# Side-chain replacements in a minibinder for a Lentilactobacillus senioris reductase

Our target is a reductase from Lentilactobacillus senioris, or possibly one domain of it: MLYQYRKDYEKVTMGLLSLIDSLDNMDLVEQQLNWYVENDDHHLWLYRDPNNNWTGLVGTEERQGQLLIHQIICTPGEHKQNTYNQMLNELNEAYPKLKIVASLANRRICLEWENQLRE

We start from this minibinder: DKSSAARKKRKKIILKLLEIYYDIIYEAKLRIKRKIIEDDDDDDSDISSSLYIPLQEAQYELDWLYNDIENQ

The predicted pose of the binder on its target:
């Protein structure tokens, strides 16, 4: 289930952000977190799995009716696309008037999510 | 129509150029990250970490531009 970022989630959020290859330094992780927190058009959500573990994160930017996925990550494991699909489904439900669009880095994840919507 | 085909070809070229610029900026971000890790002293680390967000914002603008062009 997706939960909107809150300050008391800061430690787990920094841990999840550090899974991104370009952010495996805590100084850069802090700057990325601040980028989301310091602008109302930036949205950060954490994913909690059915076992109550924080296993995913999705970071977005809103512009002119679109919601661009800048980061979408989950902890290592099998069937990661199933977790991405669940996060994107819940994100789409949270923002029903916005169209989800992919960053270049996440195009395959978002394309596969769009394909499962037709199933 | 000849002008429609030329427009599609030009669109594909522009999108490929944007992908190249995206990759160049990504490589620059990785070099800054390596600089921060290897030169872990106060002055050089601060300068390198101050460059990361501007490069990331440039990538984000390329993501938006790519999306706008692709949907035209």
């Amino acid at each position: 289930m997706l939960y909107q970022y809150r300050k008391d989630y800061e430690k787990v959020t920094m841990g999840l952000l550090s899974l991104i290859d370009s952010l495996d330094n805590m100084d850069l992780v802090e700057q990325q977190l601040n980028w989301y927190v310091e602008n109302d058009d930036h949205h950060l959500w954490l994913y909690r799995d059915p076992n109550n573990n924080w296993t995913g994160l999705v970071g977005t930017e809103e512009r002119q009716g679109q919601l661009l996925i800048h980061q979408i990550i989950c902890t290592p494991g099998e069937h990661k696309q199933n977790t991405y699909n669940q996060m994107l489904n819940e994100l789409n439900e949270a923002y029903p008037k916005l169209k989800i669009v992919a960053s270049l880095a996440n195009r395959r994840i978002c394309l596969e999510w769009e394909n499962q919507l037709r199933e | 129509d000849k002008s429609s085909a030329a427009r599609k070809k030009r669109k594909k070229i522009i999108l490929k150029l944007l992908e190249i610029y995206y990759d160049i900026i990504y490589e620059a971000k990785l070099r800054i990250k390596r600089k921060i890790i290897e030169d872990d002293d106060d002055d050089d680390s601060d300068i390198s970490s101050s460059l990361y967000i501007p490069l990331q914002e440039a990538q984000y603008e390329l993501d938006w531009l790519y999306n706008d062009i692709e949907n035209q």

Every structure and effect here comes from computation, with nothing measured by experiment.

Trial 1. We begin with E57Q, D63E and E70L. Binder Glu57 hydrogen-bonds to target Trp35, Asp63 meets target Leu68, Ser103 and the Leu104 backbone, and Glu70 forms a salt bridge with target Arg107. The variant is predicted to be roughly affinity-preserving, so the starting design remains our parent, the best so far. Glu63 keeps the aspartate's contacts, while Gln57 and Leu70 only graze their partners. Those lost bonds seem dispensable, unless Glu63 compensates.

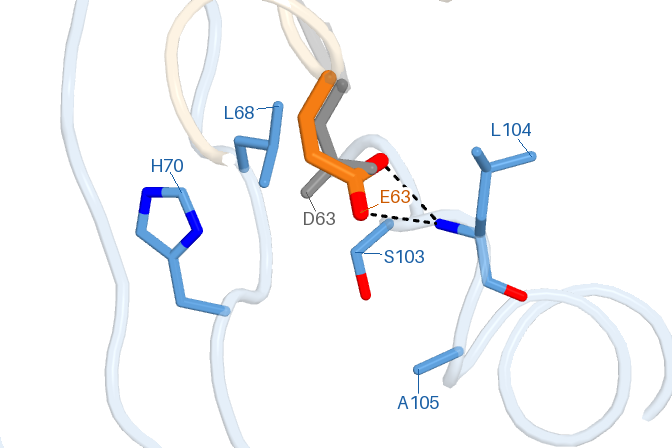
D63E beside target Leu68, Ser103 and Leu104, with the old side chain gray, the new one orange and target residues blue. Throughout, dashed lines are the polar contacts of just the one model drawn; the text goes by what most predictions agree on, which may be fewer bonds.

Trial 2. Next come I36Y, Y66I and E70D, where the parent touches target Leu28, Leu104 and Arg107, respectively. Predicted affinity falls, and we keep the parent. Tyr36 finds no lasting partner, Ile66 leaves Leu104, and Asp70 hardly reaches Arg107. Lost hydrophobic packing may contribute.

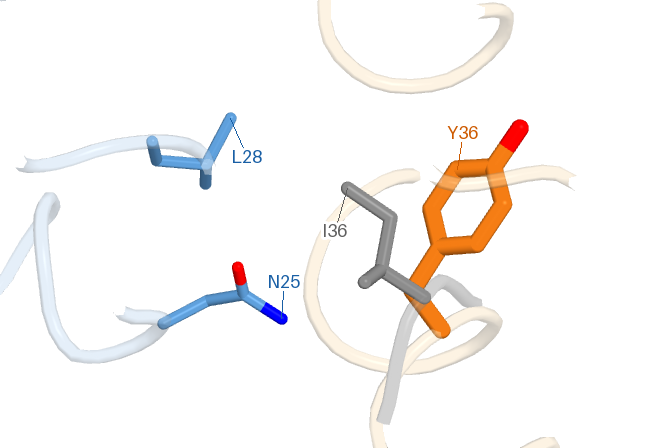
I36Y with target Asn25 and Leu28.

Trial 3. Consider Q56N and W64H. Binder Gln56 hydrogen-bonds to target Gln32, while Trp64 bonds to target Glu61 and lies against Arg63, Gln66 and Leu68. After these replacements, predicted affinity is much lower. No reliable pose emerges, but we can suspect that histidine is too small to cover the tryptophan's patch.

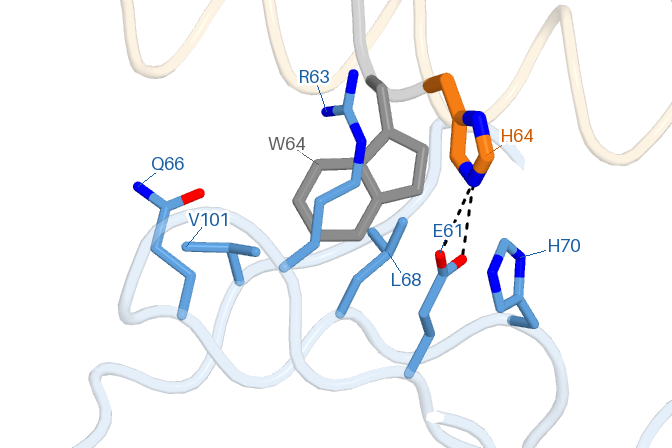
W64H with target Glu61, Arg63, Gln66 and Leu68.

Trial 4. Now take I36P, Y52N and Y66V. Binder Ile36 rests on target Leu28, Tyr52 on Leu23 and Leu28 with a hydrogen bond to Ser22, and Tyr66 on Leu104. The model indicates severely impaired binding. The complex cannot be placed with confidence. Losing the aromatic rings could matter, as could putting proline in a helix.

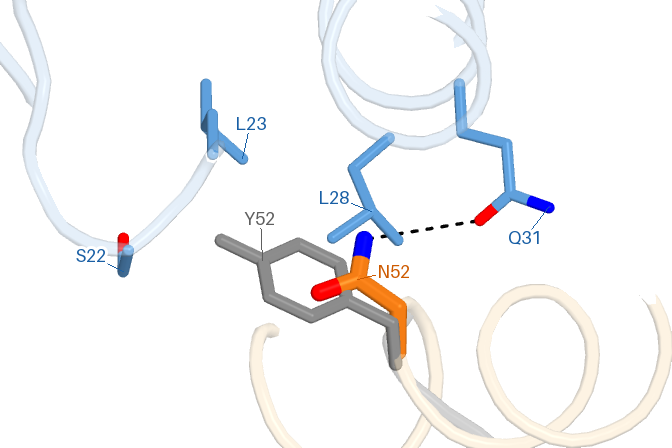
Y52N with target Ser22, Leu23 and Leu28.

Trial 5. We turn to K33L, I36R and N67F. Binder Lys33 pairs with target Asp24, bonds to the Asp21 backbone and touches Ser22 and Leu28. Ile36 also touches Leu28, and Asn67 bonds to target Gln66 beside Val101. This variant is predicted to be affinity-lowering, and the parent stays. Arg36 takes over the salt bridge and Phe67 still packs, but the hydrogen bonds from positions 33, 57 and 67 vanish. We cannot single out a cause.

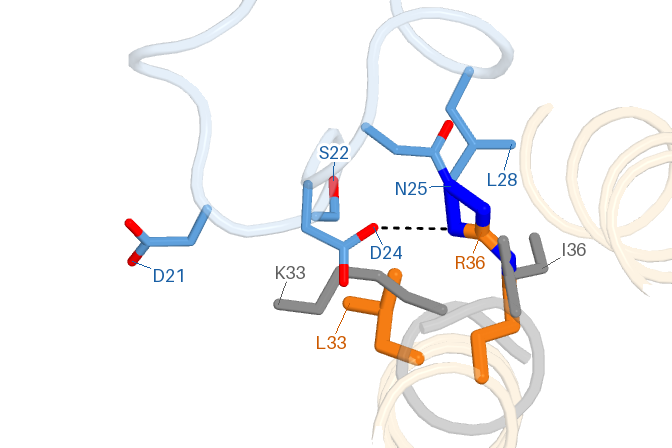
K33L and I36R with target Asp21, Ser22, Asp24 and Leu28.

Trial 6. Here K33L accompanies E57H, replacing the binder's lysine at target Asp24 and its glutamate at target Trp35. The pair is predicted to enhance affinity and becomes our parent. Leu33 touches only Ser22, His57 merely brushes Trp35, and some neighboring packing disappears, so the contacts do not explain the gain.

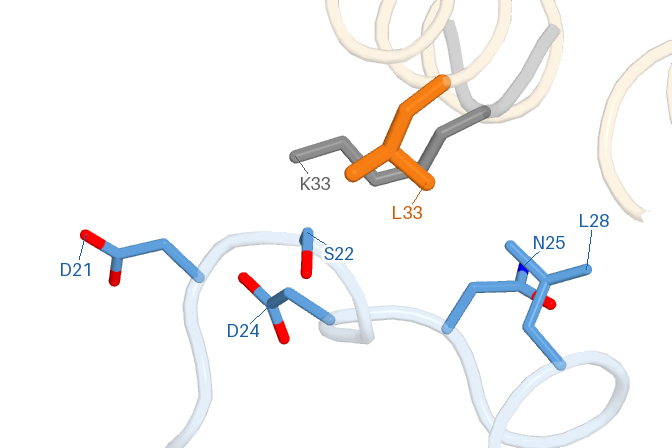
K33L with target Asp21, Ser22 and Asp24.

Trial 7. Next are Y66Q, D68I and N71D. Binder Tyr66 covers target Leu104, while Asp68 and Asn71 skim target Gln66, with Asn71 also near Lys99. Afterwards, predicted affinity is far lower, and we keep the parent. The pose is uncertain, although every variant lacking Tyr66 has fared worse, suggesting that its ring suits the exposed leucine.

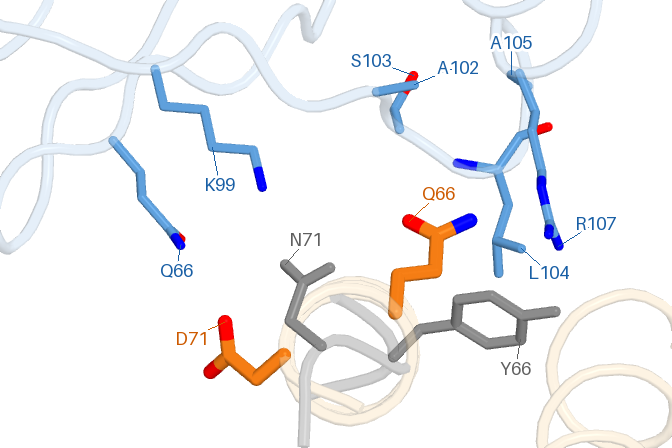
Y66Q and N71D overlaid on the earlier design's pose, with target Gln66, Lys99 and Leu104.

Trial 8. Consider L33I, Y60H and E70A. Binder Leu33 touches target Ser22, and Glu70 pairs with target Arg107. Tyr60 lies on target Trp35 and His70, bonding to Gln32 and Gln71. The model predicts impaired binding, so the parent stands. Ile33 adds contact with Leu28, and binder Glu19 picks up Arg107 as Ala70 lets go. His60 keeps its packing but loses both glutamines, so a smaller, more polar ring may fit this patch less well.

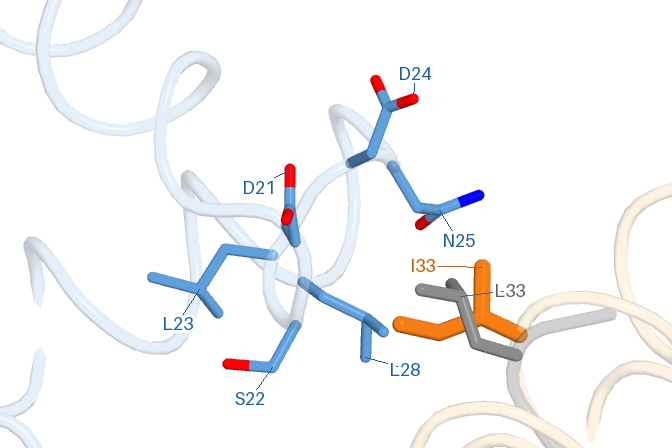
L33I with target Ser22 and Leu28.

Trial 9. Now come L33D, S49Y and I53H. Binder Leu33 meets target Ser22, Ser49 grazes Leu28 and Gln31, and Ile53 rests on Gln31. The variant is predicted to be about affinity-neutral and is not carried forward. Asp33 bonds to the target backbone from Leu23 to Asn25, and Tyr49 bonds to Asp27. Repulsion between Asp33 and target Asp24, along with looser packing by His53, may cancel these gains.

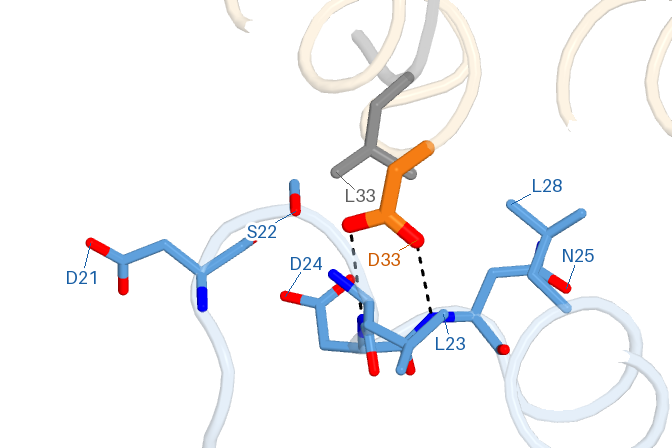
L33D with target Leu23, Asp24 and Asn25.

Trial 10. We try Y22V, I37K and E61W. Binder Tyr22 leans on target Leu104, Ile37 brushes target Asp24, and the binder's Glu61 pairs with target Arg63. Together they are predicted to reduce affinity sharply. With no dependable pose, we can only suspect the lost ring or the lost salt bridge.

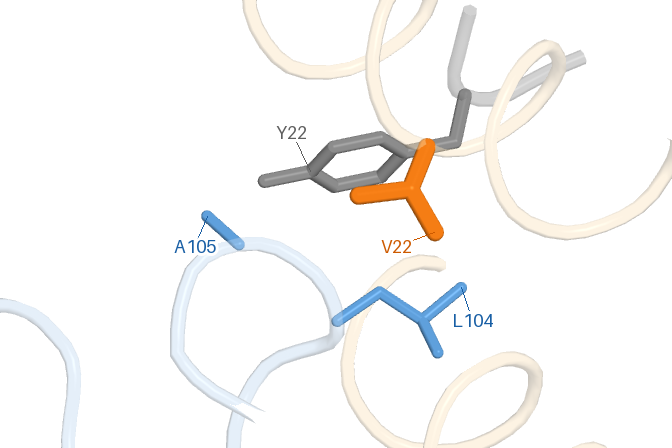
Y22V with target Leu104 and Ala105.

Trial 11. Take D63F and N67F. Binder Asp63 bonds to the backbone of target Leu104, and Asn67 to target Gln66. With these replacements, expected affinity is much lower. No convincing complex forms, plausibly because phenylalanine is bulky and its ring cannot make either hydrogen bond.

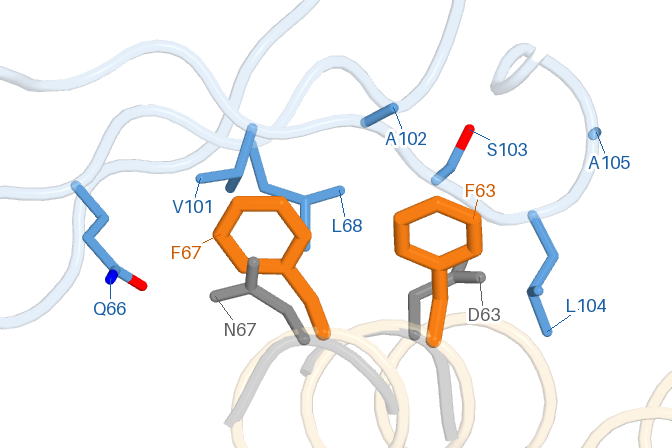
D63F and N67F overlaid on the earlier design's pose, with target Gln66, Val101 and Leu104.

Trial 12. Next, D63L and D68R replace the binder aspartates at the target's Leu104 backbone and near its Gln66. The model gives greatly impaired binding, again without a trustworthy pose. Position 63 has tolerated glutamate, while both hydrophobic variants have fared badly. It probably needs a hydrogen-bond acceptor, although none of these replacements came alone.

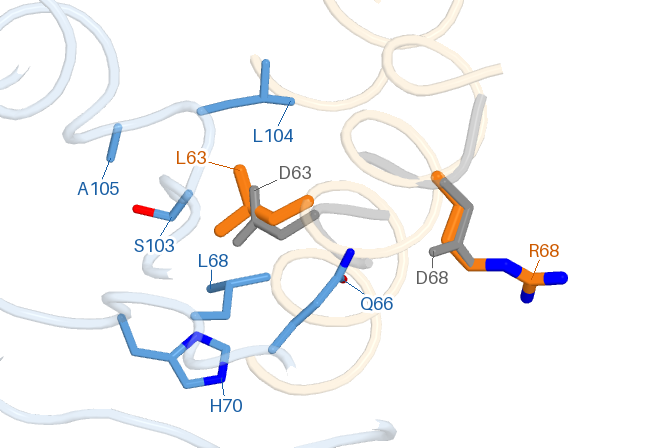
D63L and D68R overlaid on the earlier design's pose, with target Gln66, Leu68 and Leu104.

Trial 13. Consider E61Y and N71W. The binder's Glu61 pairs with target Arg63, and Asn71 lightly touches target Gln66 and Lys99. This variant is predicted to be strongly affinity-lowering, and its placement is unresolved. As in trial 10, an aromatic residue displaces the arginine's acidic partner, though the bulk of Trp71 could also be responsible.

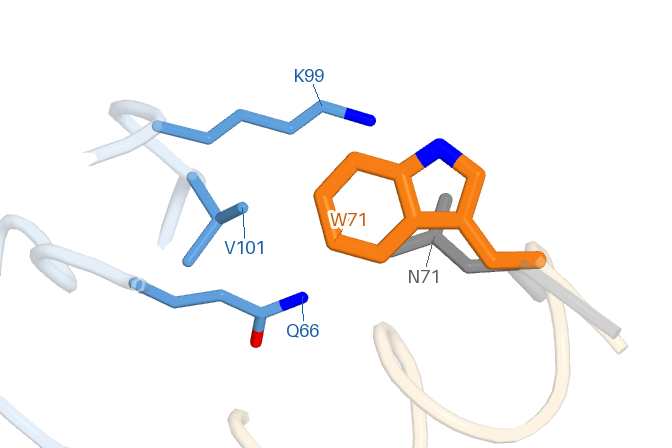
N71W overlaid on the earlier design's pose, with target Gln66, Lys99 and Val101.

Trial 14. Now take Y26T and W64S. Binder Tyr26 just reaches target Ser22, while Trp64 spans target Glu61, Arg63, Gln66 and Leu68. The pair is predicted to reduce affinity drastically. We get no credible pose, perhaps because serine leaves that broad strand surface uncovered.

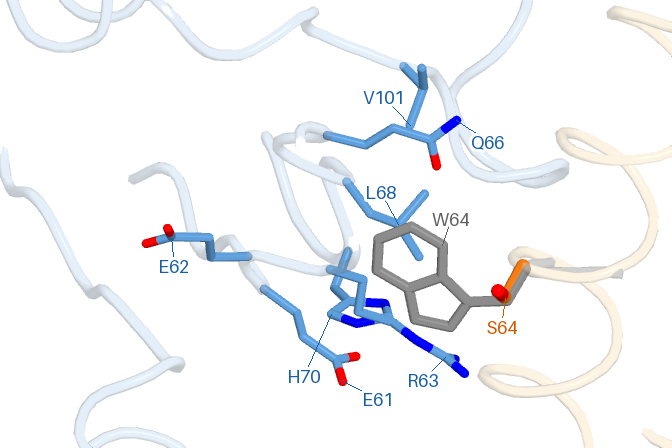
W64S with target Glu61, Arg63, Gln66 and Leu68.

Trial 15. We come to I20T, Q56L and Y60F. Binder Ile20 has no stable target contact, Gln56 bonds to target Gln32, and Tyr60 bonds to Gln32 and Gln71 while resting on Trp35 and His70. After these replacements, predicted affinity is higher, and we have a new parent. Thr20 stays clear of the target, Leu56 lies against Gln32, and Phe60 packs against all the tyrosine's partners. Binder His57 now bonds to Gln32, and Ile53 reaches Leu28. Nonpolar packing may serve better here than the old hydrogen bonds, though no replacement is isolated.

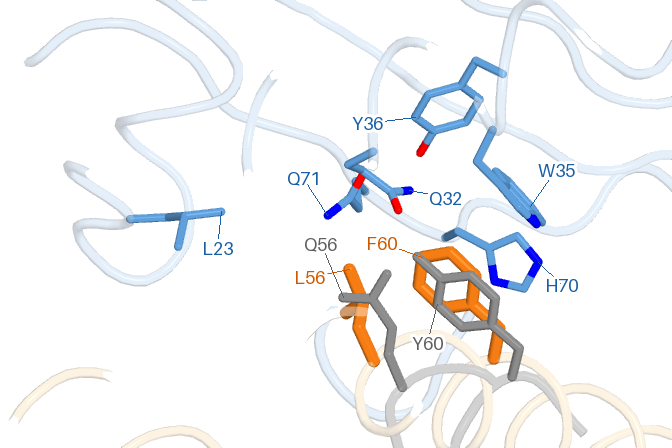
Y60F and Q56L with target Gln32, Trp35, His70 and Gln71.

Trial 16. Consider W64L and N67V. Binder Trp64 bonds to target Glu61 and covers Arg63, Gln66 and Leu68, while Asn67 bonds to Gln66 beside Val101. The model predicts heavily impaired binding, so we keep the parent. Both new side chains still pack, but neither holds Gln66, and the bond to target Glu61 is gone. Binder Asp68 replaces the binder's Glu61 as the partner of Arg63. Along with the histidine and serine variants, this suggests that position 64 needs tryptophan's breadth.

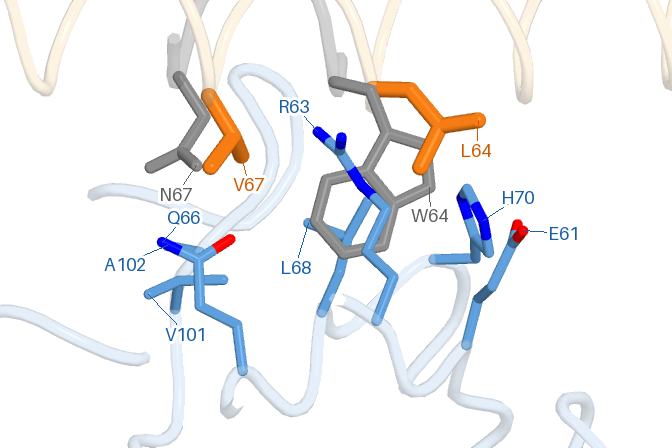
W64L and N67V with target Glu61, Arg63, Gln66 and Val101.

The best design is therefore that of trial 15, which carries I20T, K33L, Q56L, E57H and Y60F and has a confidently predicted interface: DKSSAARKKRKKIILKLLETYYDIIYEAKLRILRKIIEDDDDDDSDISSSLYIPLLHAQFELDWLYNDIENQ

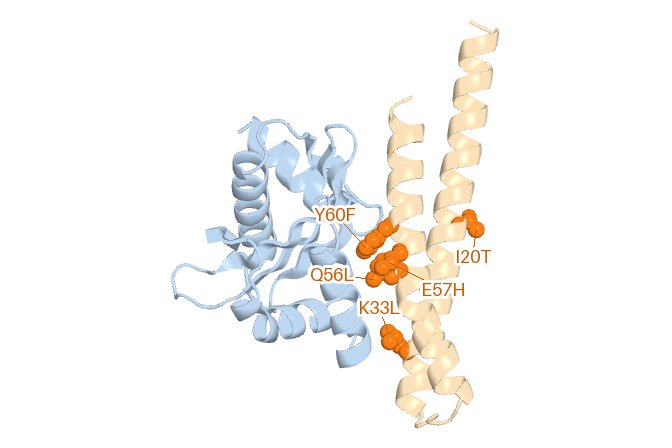
The whole final complex, with the target pale blue, the binder pale orange and side chains that differ from the start as orange spheres.

So what does this target want? The predictions favor an interface carried mainly by the binder's second helix. Binder Trp64 covers the strands around target Arg63 and Leu68, and Phe60 and Leu56 supply nonpolar packing around target Gln32 and Trp35, with His57 bonding alongside. Binder Tyr22 and Tyr66 rest on target Leu104, and Tyr52 on Leu23 and Leu28. The favored polar partners are an acid at binder position 63 for the Leu104 backbone, glutamate at 61 for target Arg63, and asparagine at 67 for target Gln66. Position 33 looks more permissive, and the salt bridge from position 70 may be optional.

The predictions argue against shrinking Trp64, removing those tyrosine rings, or placing hydrophobic residues at 61, 63 or 67. Because the replacements always came in groups, each of these preferences remains an inference.